The target is a CheY-like receiver domain from Aquimarina, possibly one part of a larger protein. The binding site is made mostly of loops, with neighbouring helix and strand residues, and mixes polar and hydrophobic side chains.

Target sequence: MFKSVLLIDDNRCDNFVHRKIIERFQFAKYVYDCRDGQEALDFLNQYKNPDSTVVNPEIIFLDINMPVMNGWEFLEEYNQLKPDLQQQHIIVMLSTSANPTDKFKAKNHPFVLDFMSKPLSKEKLEKIKTVLEYEK

Starting binder, a nanobody: QVQLQESGGGLVQPGGSLRLSCAASGSRFLIIRMGWYRQPPGKQREWVATINFEGGTLYADSVKGRFAISRDNAKNTVYLQMNDLKPEDTAVYYCNALTYKGNSWGQGTQVTVSS

In silico complex, binder last:
Amino acid sequence: MFKSVLLIDDNRCDNFVHRKIIERFQFAKYVYDCRDGQEALDFLNQYKNPDSTVVNPEIIFLDINMPVMNGWEFLEEYNQLKPDLQQQHIIVMLSTSANPTDKFKAKNHPFVLDFMSKPLSKEKLEKIKTVLEYEK
Amino acid sequence: QVQLQESGGGLVQPGGSLRLSCAASGSRFLIIRMGWYRQPPGKQREWVATINFEGGTLYADSVKGRFAISRDNAKNTVYLQMNDLKPEDTAVYYCNALTYKGNSWGQGTQVTVSS
């Protein structure tokens, strides 16, 4: 079980469904959500505050299609964060569509572990665990 | 704990080239990505280039077209080929690696571009 995850998605229903799936399969102890890319950047910076009770997310589920700051624009801003912060998160991009351009771009983005269609499922969560926990 | 050893730094004239190497050892888990960062004199450490386990690459705008990151999976080694070097490329260059258990930093290698 991971310590914490962050859901970045403007859709409240998707955030709710994904939170329930993550909790049901005990994928993470803490689940945080943000509804746009700027809120997410502010969230990621807040654990610098010693009074914060936020557990730094190990995994970020990032929706591609968001208003104001879409998932790709978020990644550009994420690349500008301090290196110590930038190096702490494993990013999985989520989309409702199988757009080949977005899939190709995500699979070739070095900060992105994987690209998956919504909704998350037990099988998709188990795939992430298997890849990350593989011992040589 | 992943151990990272950088090499290949040195003094070079403007317009010259250097190749940095970063050898990773001791990892029990997938190295999700490795990257190069640099700290110019009197400035904060900044990102330079990253390569992931599937070969995807990304570069900072300031080095695009001049630097190339690559990897040798058999040697667990990542390279940074630096061409057309400029005085502003002067910095300590750091290697970084991310696994499921967290990230590790190398100790750095000095690159100086000077007449």

All structures and binding effects here are predicted by computation rather than measured in a laboratory. Residues are numbered sequentially along each chain, not by an antibody scheme. Each mutant is made from, and compared with, the current lead: the best binder so far, initially the starting design.

What do R28N, N52Y, T57L and L58V do together?

Prediction: The modelled interaction gets much weaker, and the mutant cannot be placed reliably. In the lead, binder Asn52 hydrogen-bonds to the backbone of target His109 and, with binder Leu58, rests against target Pro110. Binder Arg28 bonds backbone to backbone with target Lys136. A bulky tyrosine may not fit at position 52, but no single edit can be blamed.

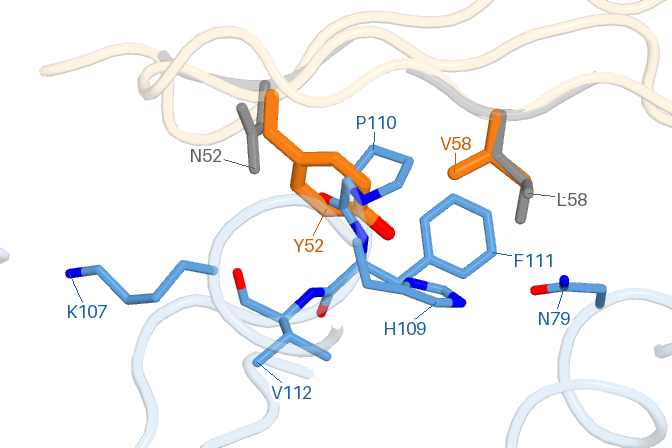
N52Y and L58V, laid onto the lead's pose near target His109, Pro110 and Phe111, with old side chains gray, new ones orange and target residues blue. Each close-up shows one of several predicted models, with close polar atoms joined by dashes; a bond that most other predictions lack is treated as absent in the text.

How does the binder fare with R28K, G56K, N96L and Y100S?

Prediction: Modelled binding weakens, and the pose changes. Binder Tyr100 lies against target Phe2, Leu132 and Glu133, whereas the small serine reaches only Leu132. Binder position 96 moves from target Gln87 to Pro110 and Phe111, and neither new lysine finds a lasting partner. Losing the aromatic ring may contribute.

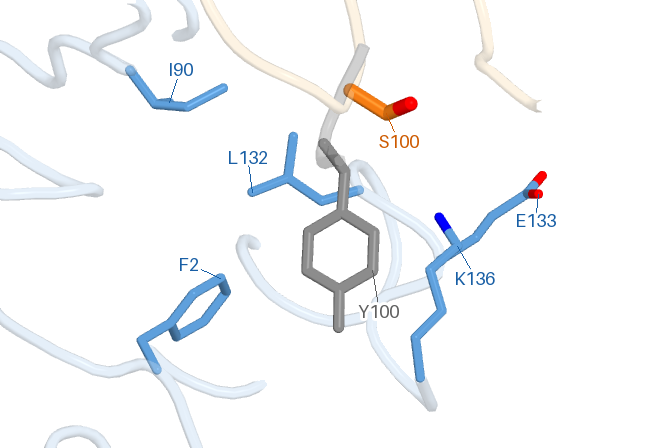
Y100S beside target Phe2, Leu132 and Glu133.

What follows from R28P, G56F, L98A and Y100N?

Prediction: The computed interaction is far weaker, with no trustworthy pose. The edits remove binder Tyr100's ring from target Phe2 and Leu132, and put proline, which restricts the backbone, where binder Arg28 bonds to target Lys136. Either could matter, as could the other two edits.

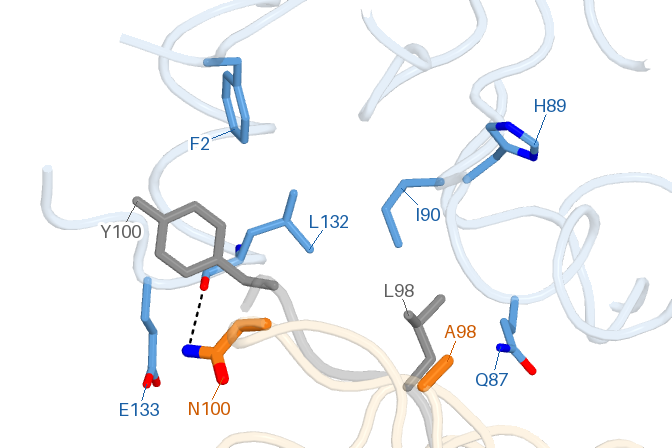
Y100N and L98A near target Phe2, Ile90 and Leu132.

What happens with R33P and Y100A?

Prediction: Expected binding falls sharply, and the binder's placement becomes uncertain. In the lead, binder Arg33 hydrogen-bonds to the target backbone at Gln86, His89 and Phe111. Proline cannot donate such bonds, and alanine cannot cover the surface that binder Tyr100 does, so both edits plausibly cost something.

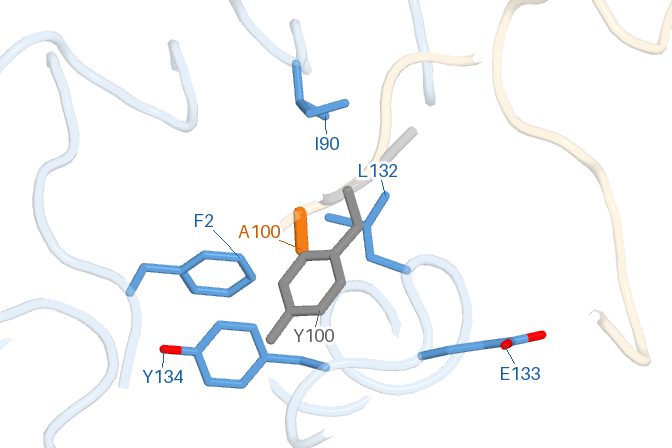
Y100A with target Phe2, Leu132 and Glu133.

How do L30W and G56S affect the interface?

Prediction: They make the modelled interaction much weaker and leave no dependable pose. Binder Leu30 only grazes target Val131 and Tyr134, as binder Gly56 does target Asn108 and Pro110. Tryptophan may be too large here, but these light contacts do not explain the loss.

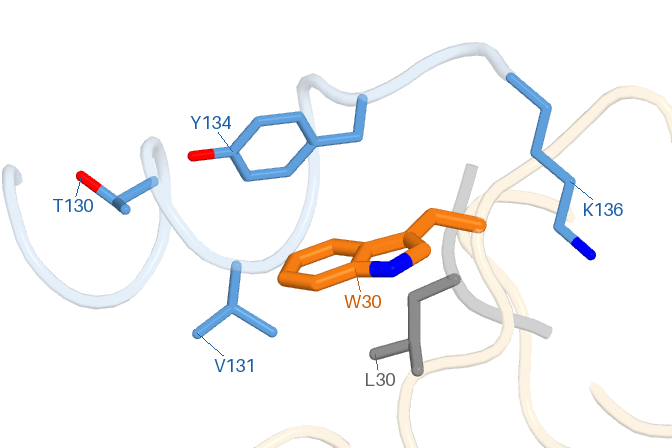
L30W near target Val131 and Tyr134.

What does N103E do alone?

Prediction: The modelled interaction gets stronger, and this mutant becomes the current lead. Binder Asn103 sits against target Gln87, while the longer glutamate meets Gln88. No salt bridge appears, so the gain may reflect a different fit along this loop. In the new lead, binder Arg33 bonds to the backbone of target Gln87 instead of Gln86, and binder Leu98 rests on target Gln88.

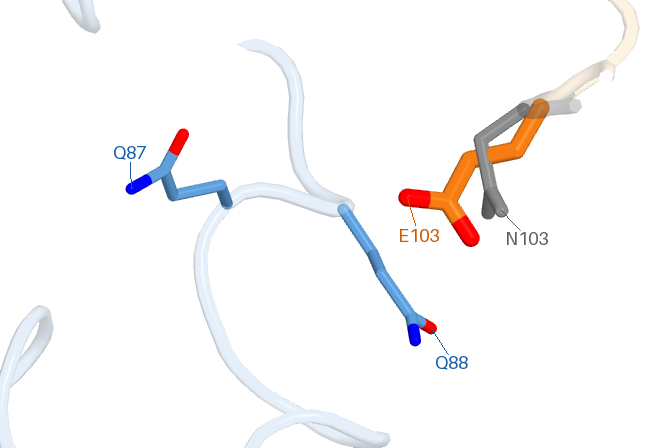
N103E beside target Gln87 and Gln88.

With Glu103 carried forward in the binder, what is the effect of R33Q?

Prediction: Computed binding becomes much weaker. The arginine's bonds to the target backbone at Gln87, His89 and Phe111 give way to a glutamine bond with target Gln88. Binder Tyr37 and Glu103 also gain bonds to Gln88, without making up the loss. This isolated edit suggests that arginine's reach and multiple donors suit the target's backbone carbonyls.

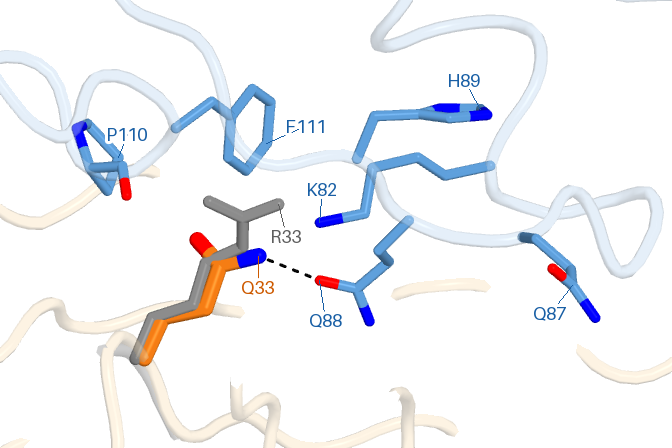
R33Q among target Gln87, Gln88, His89 and Phe111.

How does the lead respond to L98H?

Prediction: Its modelled interaction weakens greatly. Leucine's packing against target Gln88 is exchanged for a histidine hydrogen bond to the backbone of target Gln87, and binder Arg33 loses its bond to target Phe111. The new polar contact apparently does not repay the disturbance around it.

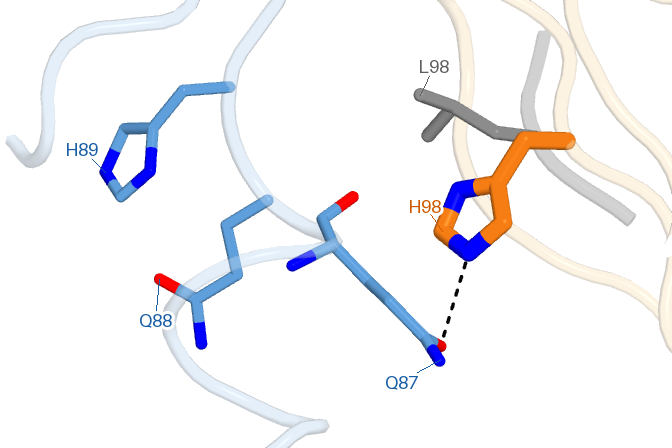
L98H next to target Gln87, Gln88 and His89.

What comes of pairing R28T with R33L?

Prediction: The result is a far weaker computed interaction, with no reliable pose. Binder Arg28 only brushes the end of the target chain in this lead. The likelier cause is binder position 33, where leucine has no side-chain donors for the target backbone.

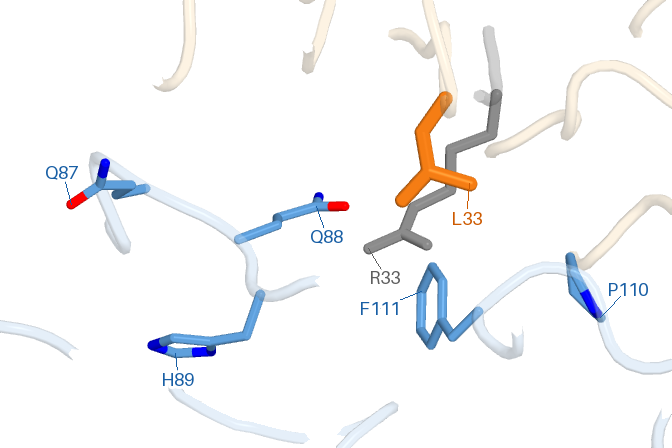
R33L near target Gln87, His89 and Phe111.

What changes with R28K and F29Y?

Prediction: Modelled binding stays about the same, and the lead is kept. Lysine, like arginine, only skims target Tyr134, Glu135 and Lys136, while tyrosine lies against target Glu133 as phenylalanine does. Both edits preserve the character of the side chain, which fits the unchanged result.

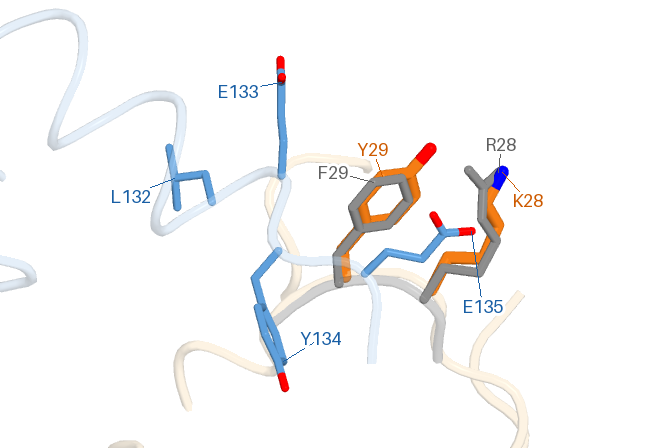
F29Y and R28K beside target Glu133, Tyr134 and Glu135.

How do S27A, R33W, T57L and Y100R work in combination?

Prediction: The modelled interaction gets weaker. Binder Trp33 contacts target Lys82, Gln88 and Phe111 but makes none of arginine's backbone bonds. Binder Arg100 stays against target Phe2 and Leu132 and adds a salt bridge to Glu133, while the other edited residues hardly engage. The lost hydrogen bonds may outweigh the added packing and charge pairing.

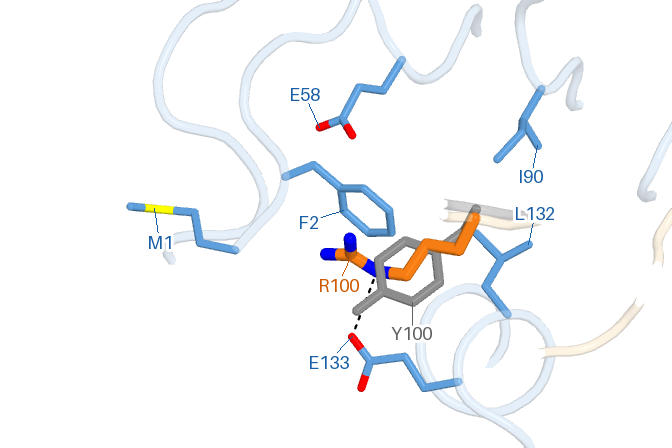
Y100R with target Phe2, Leu132 and Glu133.

What if the edits are R28Y and F29R?

Prediction: Expected binding weakens. Binder Arg29 keeps the contact with target Glu133 and forms a salt bridge to Glu135, but binder Tyr28 has no stable partner, and binder Tyr100 shifts from target Glu133 to Tyr134. A salt bridge near a chain end may be worth little, since water competes for exposed charges.

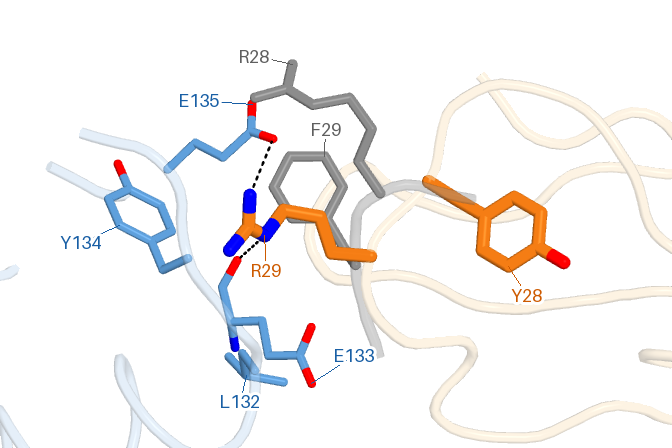
F29R and R28Y near target Glu133, Tyr134 and Glu135.

What is the outcome of L98D with Y100F?

Prediction: The computed interaction weakens sharply. Binder Phe100 keeps the tyrosine's partners, and binder Asp98 stays against target Gln88 while forming a salt bridge with Lys82. However, binder Arg33 loses its backbone bonds to target Gln87 and Phe111. As with L98H, a polar residue at position 98 may unsettle the arginine, although this pair does not isolate it.

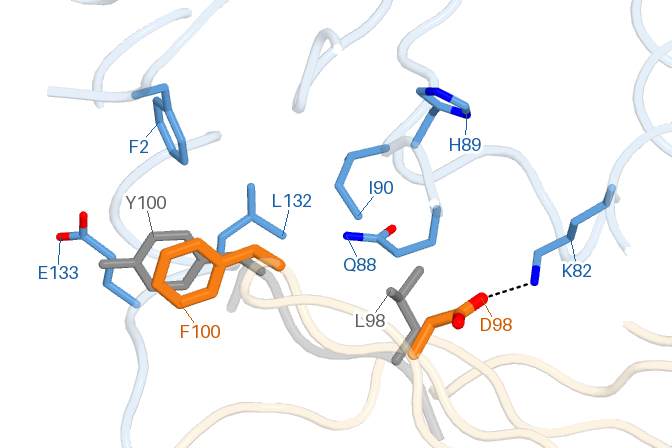
Y100F and L98D among target Phe2, Lys82, Gln88 and Leu132.

Where do R33T and L98R leave the binder?

Prediction: Its modelled interaction is much weaker, and its position on the target is uncertain. Threonine is probably too short to span the backbone sites that binder Arg33 reaches, and a charged side chain replaces the leucine against target Gln88. Supplying arginine at another position does not rescue this mutant.

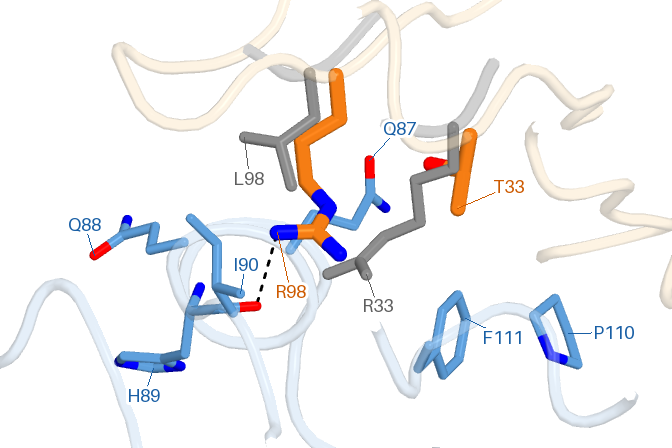
L98R and R33T near target Gln88, His89 and Phe111.

What do F29Y, I32V, E54R and L58G do as a set?

Prediction: The modelled interaction strengthens, and all four edits pass into the current lead. Binder Glu54 hardly reaches target Lys107, whereas Arg54 forms a salt bridge with target Asp114 and bonds to the backbone of Leu113, despite the like charge of Lys107 nearby. Binder Val32 keeps target Ile90 and trades Leu132 for Leu113. Binder Gly58 gives up leucine's packing on target Pro110 and Phe111, while binder Trp47 and Thr50 gain contact with Phe111. Arg54 is a plausible source of the gain, but it is not tested alone.

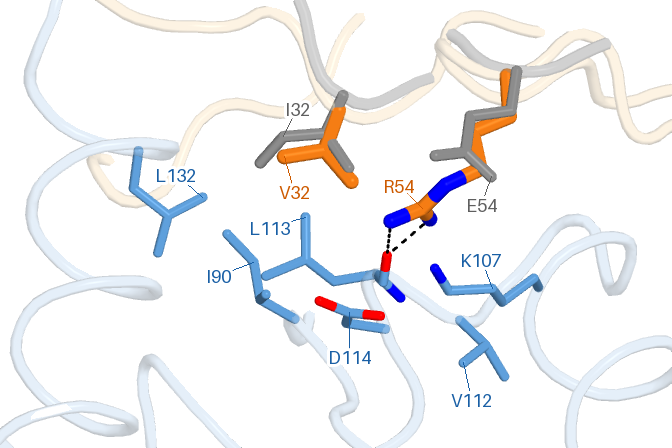
I32V and E54R beside target Ile90, Lys107, Leu113 and Asp114.

How does this lead take V32M, R33S, G58L and T99F?

Prediction: Computed binding drops steeply. Binder Met32 keeps valine's partners, Leu58 regains target Pro110, and binder Phe99 makes no consistent contact. Binder Ser33 loses all of arginine's backbone bonds, and binder Thr50 loses its bond to target Gln87. Given R33Q, position 33 is the leading suspect.

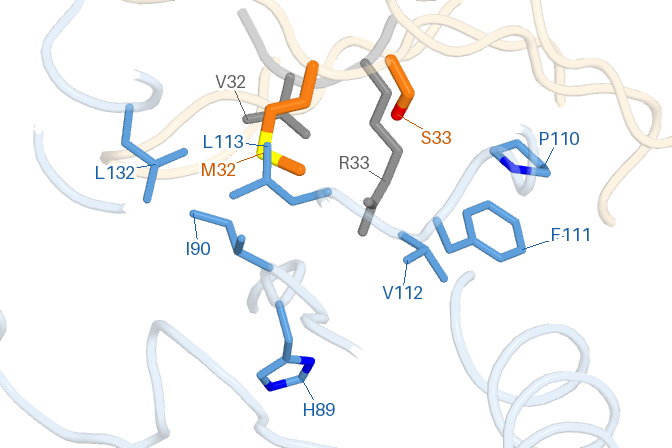
R33S and V32M near target Ile90, Phe111 and Leu113.

What results from G56A and E103A?

Prediction: The modelled interaction gets stronger, making this mutant the current lead. The added methyl group of binder Ala56 rests on target Asn108 and Pro110, which glycine scarcely reaches. Binder Ala103 largely withdraws from target Gln88, while binder Tyr37 gains hydrogen bonds to Gln88 and the backbone of Gln86. Binder Leu98 also gains target His89, though binder Thr50 loses some packing. Filling a small gap, freeing room by the glutamines, or both could explain the gain.

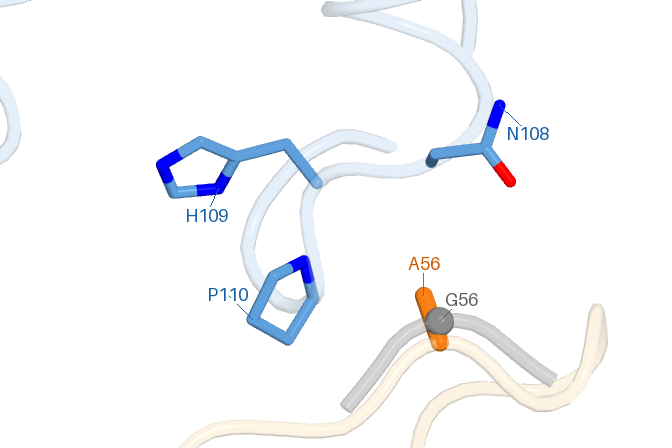
G56A beside target Asn108, His109 and Pro110.

What is the effect of R33L, T50L, A56H and A103Q?

Prediction: Modelled binding gets weaker. Binder His56 hydrogen-bonds to target Lys107 and Asn108, and binder Gln103 to the backbone of target Gln86 and Gln87. Both new leucines touch target Phe111 but give up the hydrogen bonds of binder Arg33 and Thr50, and binder Tyr37 loses its bonds too. The new polar contacts seem not to replace the old network.

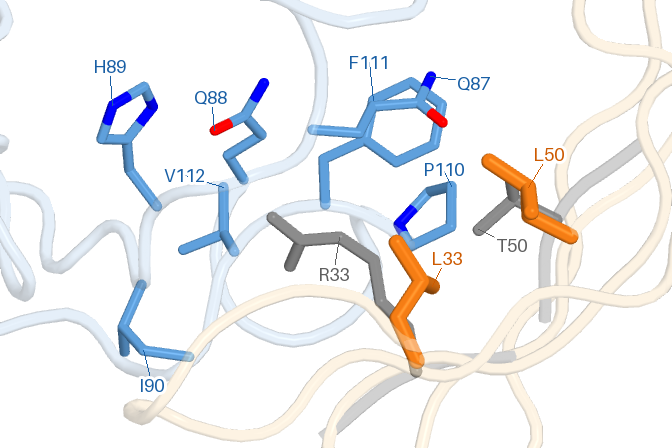
R33L and T50L among target Gln87, His89 and Phe111.

The best design overall is the lead produced by G56A and E103A. Relative to the start it carries F29Y, I32V, E54R, G56A, L58G and N103A. Its predicted interaction is much stronger, and its interface is modelled with confidence.

Final sequence: QVQLQESGGGLVQPGGSLRLSCAASGSRYLIVRMGWYRQPPGKQREWVATINFRGATGYADSVKGRFAISRDNAKNTVYLQMNDLKPEDTAVYYCNALTYKGASWGQGTQVTVSS

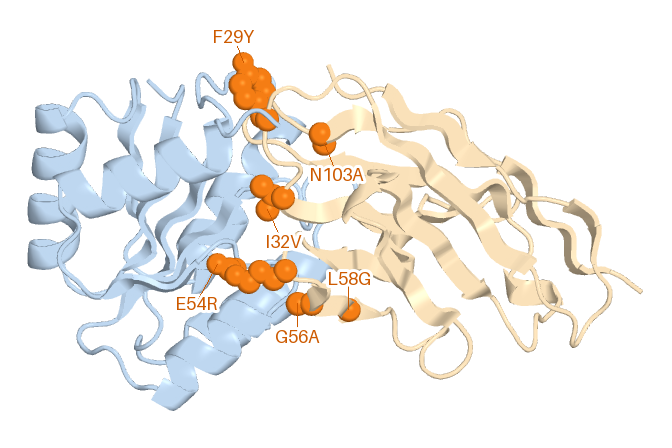
The whole final complex, with the target pale blue, the binder pale orange and side chains that differ from the start as orange spheres.

Above all, the predictions favor arginine at binder position 33, bonding to the target backbone at Gln87, His89 and Phe111. Every mutant that replaces it has weaker modelled binding. Around it they favor leucine at 98 against target Gln88, His89 and Ile90. The best design also keeps binder Tyr37, Trp47 and Thr50 along the glutamine loop, binder Asn52 at target His109, and binder Tyr100 over target Phe2, Leu132 and Glu133, although none of these is tested alone.

Evidence from combined edits also favors an aromatic residue at binder position 29, a compact hydrophobic one at 32, arginine at 54 facing target Asp114, and small side chains at 56, 58 and 103. The predictions argue against polar or charged residues at 98, and against adding a salt bridge or extra packing at the cost of the hydrogen bonds between binder Arg33 and the target's backbone.